Side-chain swaps in a minibinder against the regulator of nucleoside diphosphate kinase

The target is the regulator of nucleoside diphosphate kinase from Alphaproteobacteria.

Target sequence: MSAPTSQEPPIVLDAAWSDRLEELAAVAIRRGLGTVGDRLMAEVARATVLPSAEMPADVVNIGSAVRYRDEVSGREHSVSLVLPQNVDIDRGRISVLTPVGAALIGLRTGATIGWETREGEERRLTVLEVTPAK

Starting binder sequence: SLLRIFQLQGAIEKTKNMIRAYERQFKREGPNASPQAIKIYKTLLEILPFLQRELKKAKEKYEREEGGDQ

A model of the two together, with the target as the first chain:
């Protein structure tokens, strides 16, 4: 089920990116890249969109550095969230078109959300810290 | 290829499911339906026929290639 759910934390998106995120999701669906595209589309659909100047600093945005905890393992991870063309694994830059990236976009520090691995395993993550892009 | 056909069939089914889920949500929410959700729903209504055309093309290509491989 990819439809919006009322039990998930709120999502806030930057108006600078919201249309591009929708288009990325639509393209992923058209290419048959399944569950990640569905997830991102659902998140964009339920989001509150704010002008860039009004975006809170503690909300995950394109370009944000994010520290999060995997609630299953207890391990913490640090990543930067980028568009697919800007992926850089060595620098920890992950695509918003990944299961983790789609789950992270728009979350505020402290939010916990479920996400599904590529293998179909259900996981939970908690955003610990957000550092905005400059 | 058969992989492309299966991928398109899956994408079509998921798109149909999303369309149906949004329609149920709009019926439940009435005038409170989100403008973003309405925009996404309209995009899905455009995506579905595109995927159906792509599946038709993929099936026709597969039949030509497999029917002629002797």
């Amino acid at each position: 089920m990819s439809a919006p759910t009322s039990q998930e934390p709120p999502i806030v998106l930057d108006a600078a990116w919201s249309d591009r995120l929708e288009e990325l999701a639509a393209v992923a669906i058209r290419r048959g890249l399944g569950t990640v595209g569905d997830r991102l589309m659902a998140e964009v659909a339920r989001a509150t969109v704010l002008p860039s100047a009004e975006m809170p600093a503690d909300v995950v945005n394109i370009g944000s550095a994010v520290r999060y905890r995997d609630e299953v393992s207890g391990r913490e991870h640090s990543v930067s969230l980028v568009l697919p063309q800007n992926v850089d694994i060595d620098r920890g830059r992950i695509s918003v078109l990944t299961p983790v990236g789609a789950a992270l976009i728009g979350l505020r520090t402290g939010a916990t959300i479920g996400w599904e691995t590529r293998e179909g395993e259900e996981r939970r993550l908690t955003v610990l810290e957000v550092t905005p892009a400059k | 290829s058969l992989l492309r056909i299966f991928q398109l069939q899956g994408a079509i089914e998921k798109t149909k499911n999303m369309i149906r889920a949004y329609e149920r949500q709009f019926k439940r929410e009435g005038p409170n339906a989100s403008p973003q959700a309405i925009k996404i729903y309209k995009t899905l209504l455009e995506i579905l026929p595109f995927l159906q055309r792509e599946l038709k093309k993929a099936k026709e290509k597969y039949e030509r290639e497999e029917g002629g491989d002797q």

Every structure and binding outcome here is a computational prediction, and none comes from an assay.

Trial 1. If the binder takes on Q25M, its engagement with the target is predicted to be impaired. Q25, on the binder's first helix, only grazes target P4. Methionine replaces the polar amide with a flexible hydrophobic chain, which could in principle suit a proline, but the variant cannot be placed reliably on the target, so its contacts offer no explanation. The starting design remains the baseline, the best design so far.

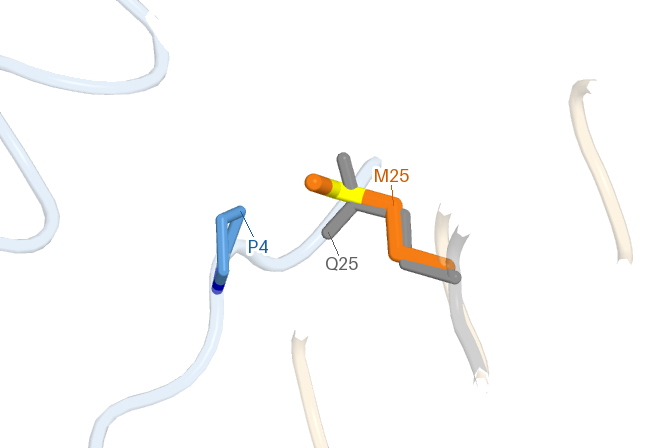
Binder swap Q25M beside target P4, with the old side chain in gray, the new one in orange and the target in blue. Throughout, dashed lines are the polar contacts of just the one model drawn; a bond that most other predictions lack is treated as absent in the text.

Trial 2. For binding to the target, A37F/I47Y is computed to be harmful. Both positions lie on the binder's second helix, where A37 brushes target A45 and I47 rests against target A26 and R30. The variant has no dependable binding mode. Either aromatic ring might crowd the target's helices, but the two swaps arrive together and neither can be singled out. Both are dropped.

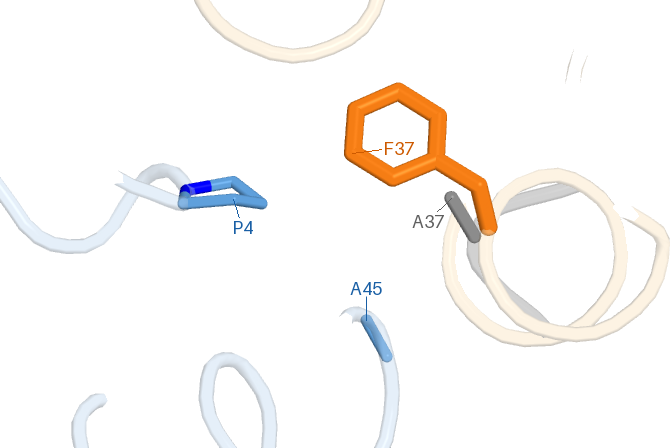
The A37F swap, shown with target P4 and A45.

Trial 3. Introduced into the baseline, A11L/R24K impairs predicted binding. On the binder's first helix, A11 lightly touches target I29 and G32, while R24 has no lasting partner on the target. One swap adds hydrophobic bulk and the other keeps a positive charge on a differently shaped side chain. The variant's placement is uncertain, and neither swap is kept.

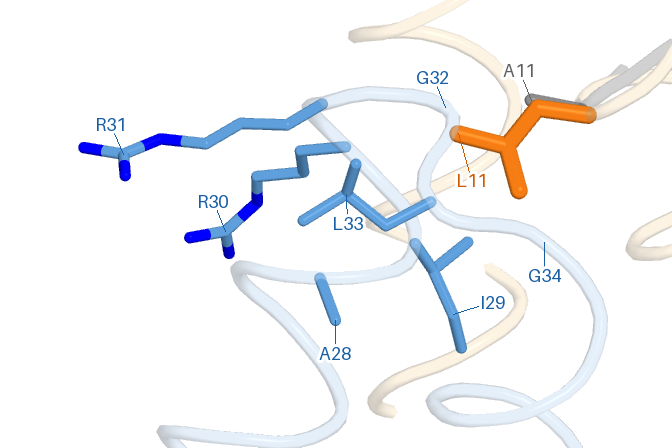
The A11L swap beside the target stretch from A28 to G34.

Trial 4. In terms of modelled binding, S34E is a step backward from the baseline. Binder S34 sits in a loop and makes no steady contact with the target. Glutamate adds length and negative charge, which might disturb the turn between the binder's helices, but the variant has no trustworthy pose and the contacts do not explain the loss. Serine stays.

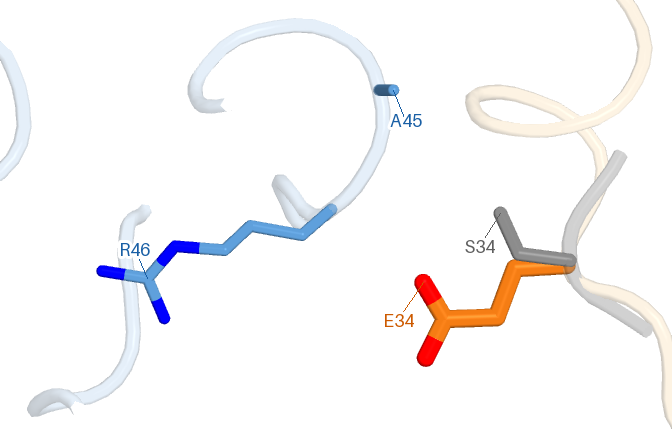
The S34E swap, shown with target A45 and R46.

Trial 5. The model says A11L, on its own, weakens the interface. The light contact of binder A11 with target I29 and G32 gives way to an uncertain placement. Leucine is therefore enough to cause a loss without R24K, perhaps because its branched side chain needs more room than this spot allows. The baseline is unchanged.

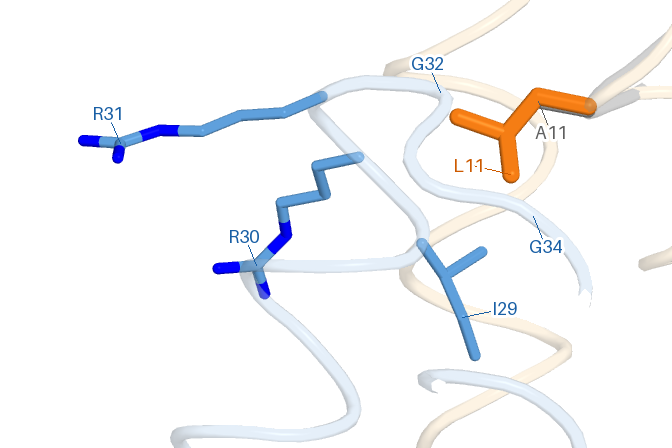
The A11L swap near target I29, R30, R31, G32 and G34.

Trial 6. In silico, the Q36K/K61E variant's affinity declines relative to the baseline. On the binder's second helix, Q36 hydrogen-bonds to the backbone of target A47, whereas K61 has no regular target contact. No convincing complex emerges for the variant. Lysine may be a poor substitute for the neutral amide, but the charge reversal at position 61 could also matter. The pair is discarded.

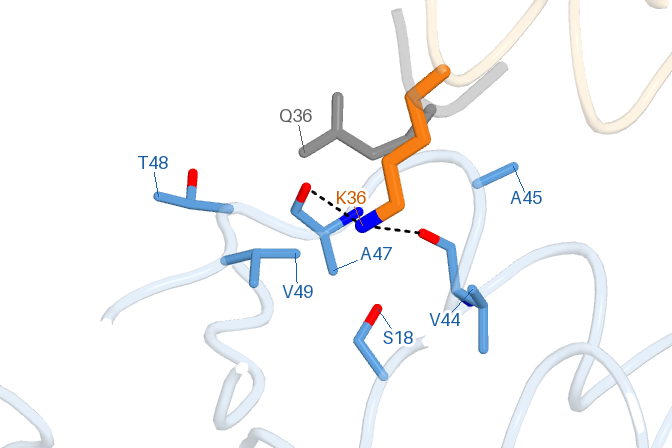
The Q36K swap among target S18, V44, A45, A47, T48 and V49.

Trial 7. If the binder takes on Y22W, its hold on the target is expected to weaken. Y22, on the binder's first helix, lies against target A45. Tryptophan puts a larger, rigid double ring there, and the variant finds no well-defined pose. A reasonable inference is that this position has little room for bulk. The swap is not carried forward.

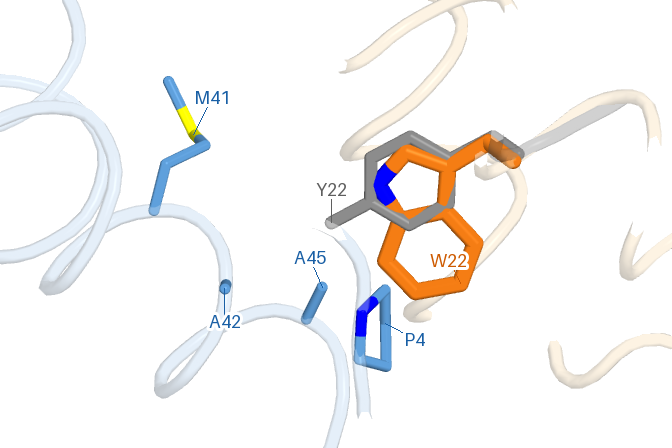
The Y22W swap, shown with target P4, M41, A42 and A45.

Trial 8. For binding to the target, Q25W is predicted to be detrimental. Binder Q25 makes only a glancing contact with target P4. Aromatic rings often stack well against proline, but no such arrangement can be established here because the variant's position on the target is unresolved. The baseline keeps glutamine.

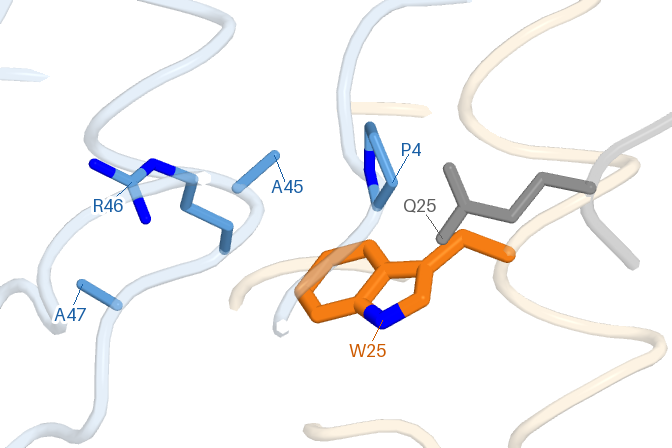
The Q25W swap, shown with target P4, A45, R46 and A47.

Trial 9. Swapped into the baseline, Q25V reduces computed binding. Valine is short and branches close to the backbone, a shape that helices tend to disfavor. The faint contact with target P4 again gives way to an unreliable pose. Since methionine, tryptophan and valine all lose despite their different shapes, glutamine's polarity may be what suits binder position 25. It stays in place.

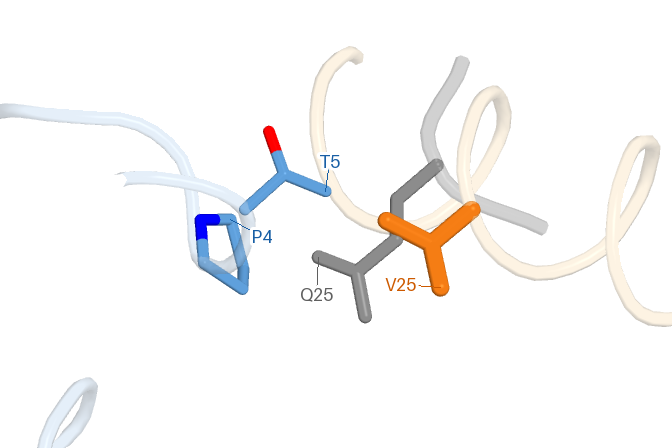
The Q25V swap beside target P4 and T5.

Trial 10. In terms of predicted binding, Y22L is a large improvement over the baseline. Binder Y22 leans on target A45, yet the leucine that replaces it has no steady target contact. The new contacts appear elsewhere: binder M18 now reaches target M41, and binder Q36 settles against target V44 while giving up its hydrogen bond to the backbone of target A47. Together with the loss on tryptophan, this suggests that an aromatic ring at position 22 keeps the binder from seating well. Y22L enters the baseline.

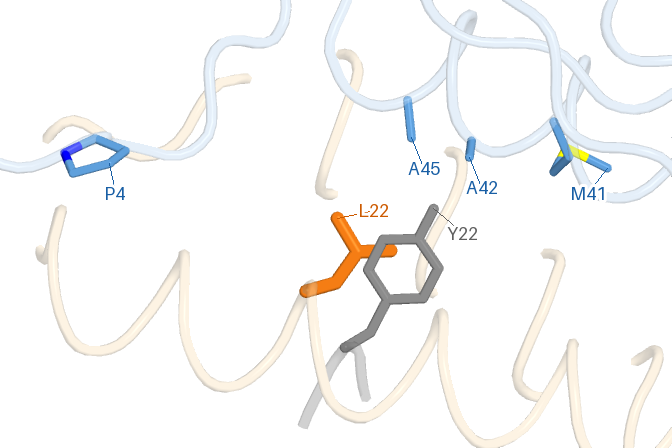
The Y22L swap, shown with target P4, M41, A42 and A45.

Trial 11. The model says M18H/F50Y strengthens the interface. On the binder's first helix, M18 contacts target D38 and M41, whereas H18 lies against target M41 and A42. Histidine's compact, partly polar ring may suit this helical patch, where hydrophobic residues border an acid. On the binder's second helix, position 50 gains a hydroxyl and rests on target R30 both before and after. This trial alone cannot divide the credit, and both swaps join the baseline.

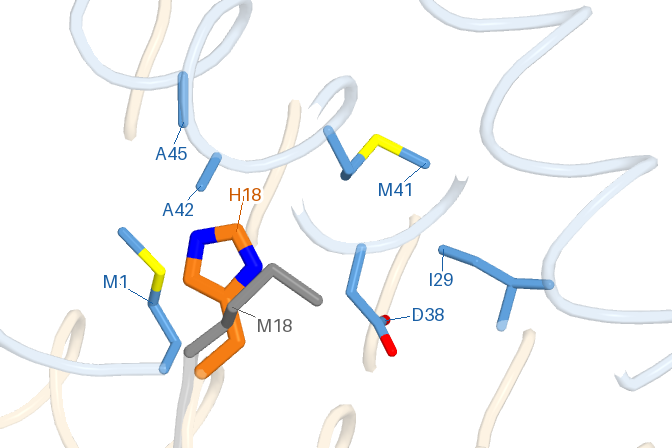
The M18H swap, with target residues including D38, M41, A42 and A45.

Trial 12. In silico, the Y50F variant's affinity is about on par with the baseline. Either ring lies against target R30, as flat aromatic faces often do with arginine, so the hydroxyl appears to add little. Because this reversal leaves binder H18 in place, it also points to M18H as the main source of the preceding gain. The baseline retains Y50.

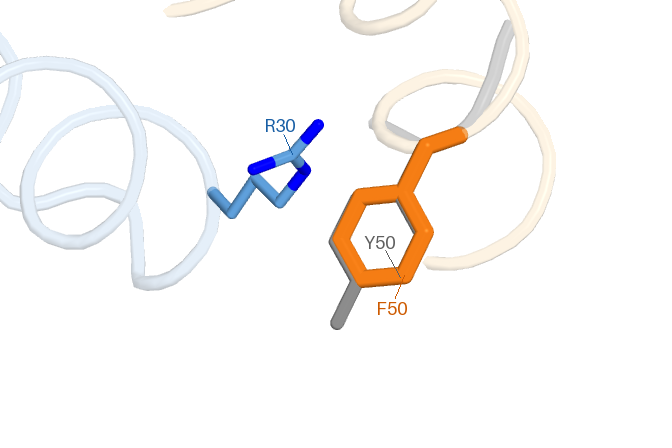
The Y50F swap beside target R30.

Trial 13. If the binder takes on K14R, its engagement with the target is predicted to be enhanced. K14, on the binder's first helix, lies along target T35 and D38. Arginine keeps those contacts and adds a salt bridge with D38 and a hydrogen bond to the backbone of target G34. The charge is unchanged, so the likely advantage is the broad guanidinium group, which can serve several acceptors at once. Elsewhere, binder I47 gains contact with target I29, and binder Q7 loses contact with target G32. K14R is carried forward.

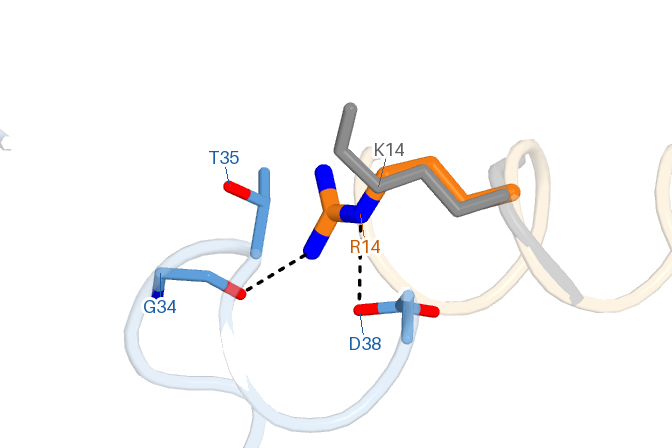
The K14R swap, shown with target G34, T35 and D38.

Trial 14. For binding to the target, K39Y is computed to be very harmful. K39, on the binder's second helix, forms salt bridges with target D19 and E22, acids about one helical turn apart. Tyrosine is bulky and neutral, and the variant has no reliable pose. Lost charge pairing is a plausible cause, although this swap changes size as well. Lysine stays.

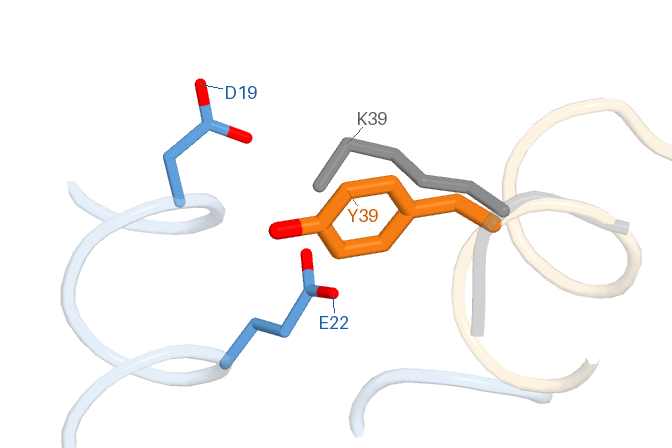
The K39Y swap, shown with target D19 and E22.

Trial 15. Introduced into the baseline, A37G/K39A severely impairs modelled binding. Alanine at binder position 39 cannot form the salt bridges to target D19 and E22. Glycine at position 37 removes the methyl group that skims target A45 and may loosen the binder's second helix. The variant cannot be positioned with confidence, and either swap could contribute. Neither is kept.

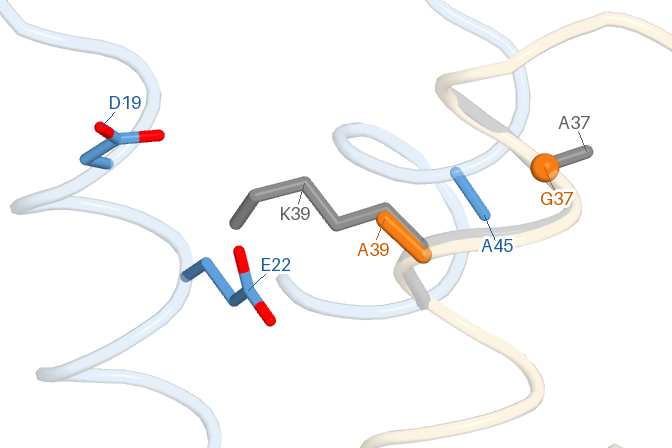
The A37G/K39A swaps, shown with target D19, E22 and A45.

Trial 16. In terms of predicted binding, K39Q is a large step backward from the baseline. Glutamine is polar and fairly long, but uncharged. The salt bridges to target D19 and E22 disappear, binder Q39 finds no lasting target contact, and the binder shifts its pose. All the variants that remove this lysine fare far worse, whatever the replacement's size, which suggests that its positive charge is what matters. The baseline stands.

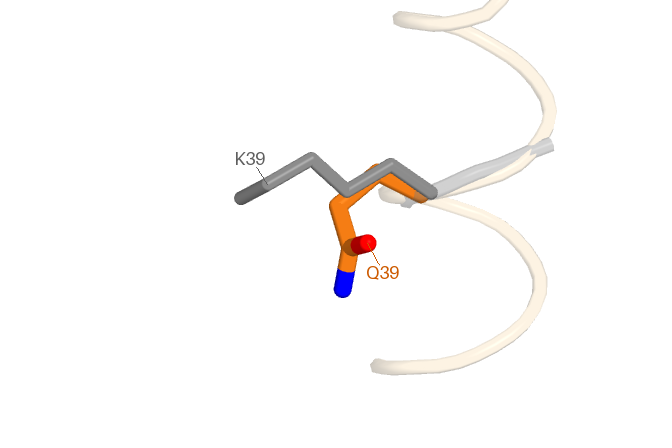
The K39Q swap, with the baseline binder overlaid on the variant's pose.

The best design overall is the baseline set in trial 13, which carries K14R/M18H/Y22L/F50Y. Its predicted binding is far better than that of the start, and its interface is modelled with confidence.

Final binder sequence: SLLRIFQLQGAIERTKNHIRALERQFKREGPNASPQAIKIYKTLLEILPYLQRELKKAKEKYEREEGGDQ

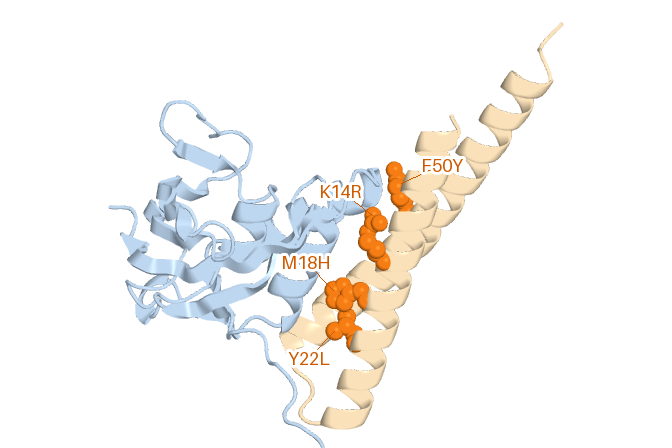
The whole final complex, with the target in pale blue, the binder in pale orange and the side chains that differ from the start as orange spheres.

Against this target, the predictions favor positive charges facing its acidic residues: lysine at binder position 39 for target D19 and E22, and arginine at position 14 for target D38 and the G34 backbone. They also favor histidine at binder position 18, against target M41 and A42, and leucine over an aromatic ring at position 22. At binder position 50, phenylalanine and tyrosine serve about equally against target R30.

The rest of the modelled interface is supported by contacts rather than by isolated swaps. Binder I40 provides hydrophobic packing against target E22, M41, V44 and A45, while binder I47 and L51 cover target I29 and R30. Hydrogen bonds link binder R4 to the backbone of target R31, binder Q36 to the backbone of target V44, and binder T43 to target E22.

The predictions argue most strongly against removing the binder's charge at position 39. In the starting design, they also disfavor tryptophan at 22, leucine at 11, glutamate at 34 and the hydrophobic replacements tried at 25, along with the pairs A37F/I47Y and Q36K/K61E. Overall, they favor well-placed charges and side chains compact enough to let both helices settle onto the target.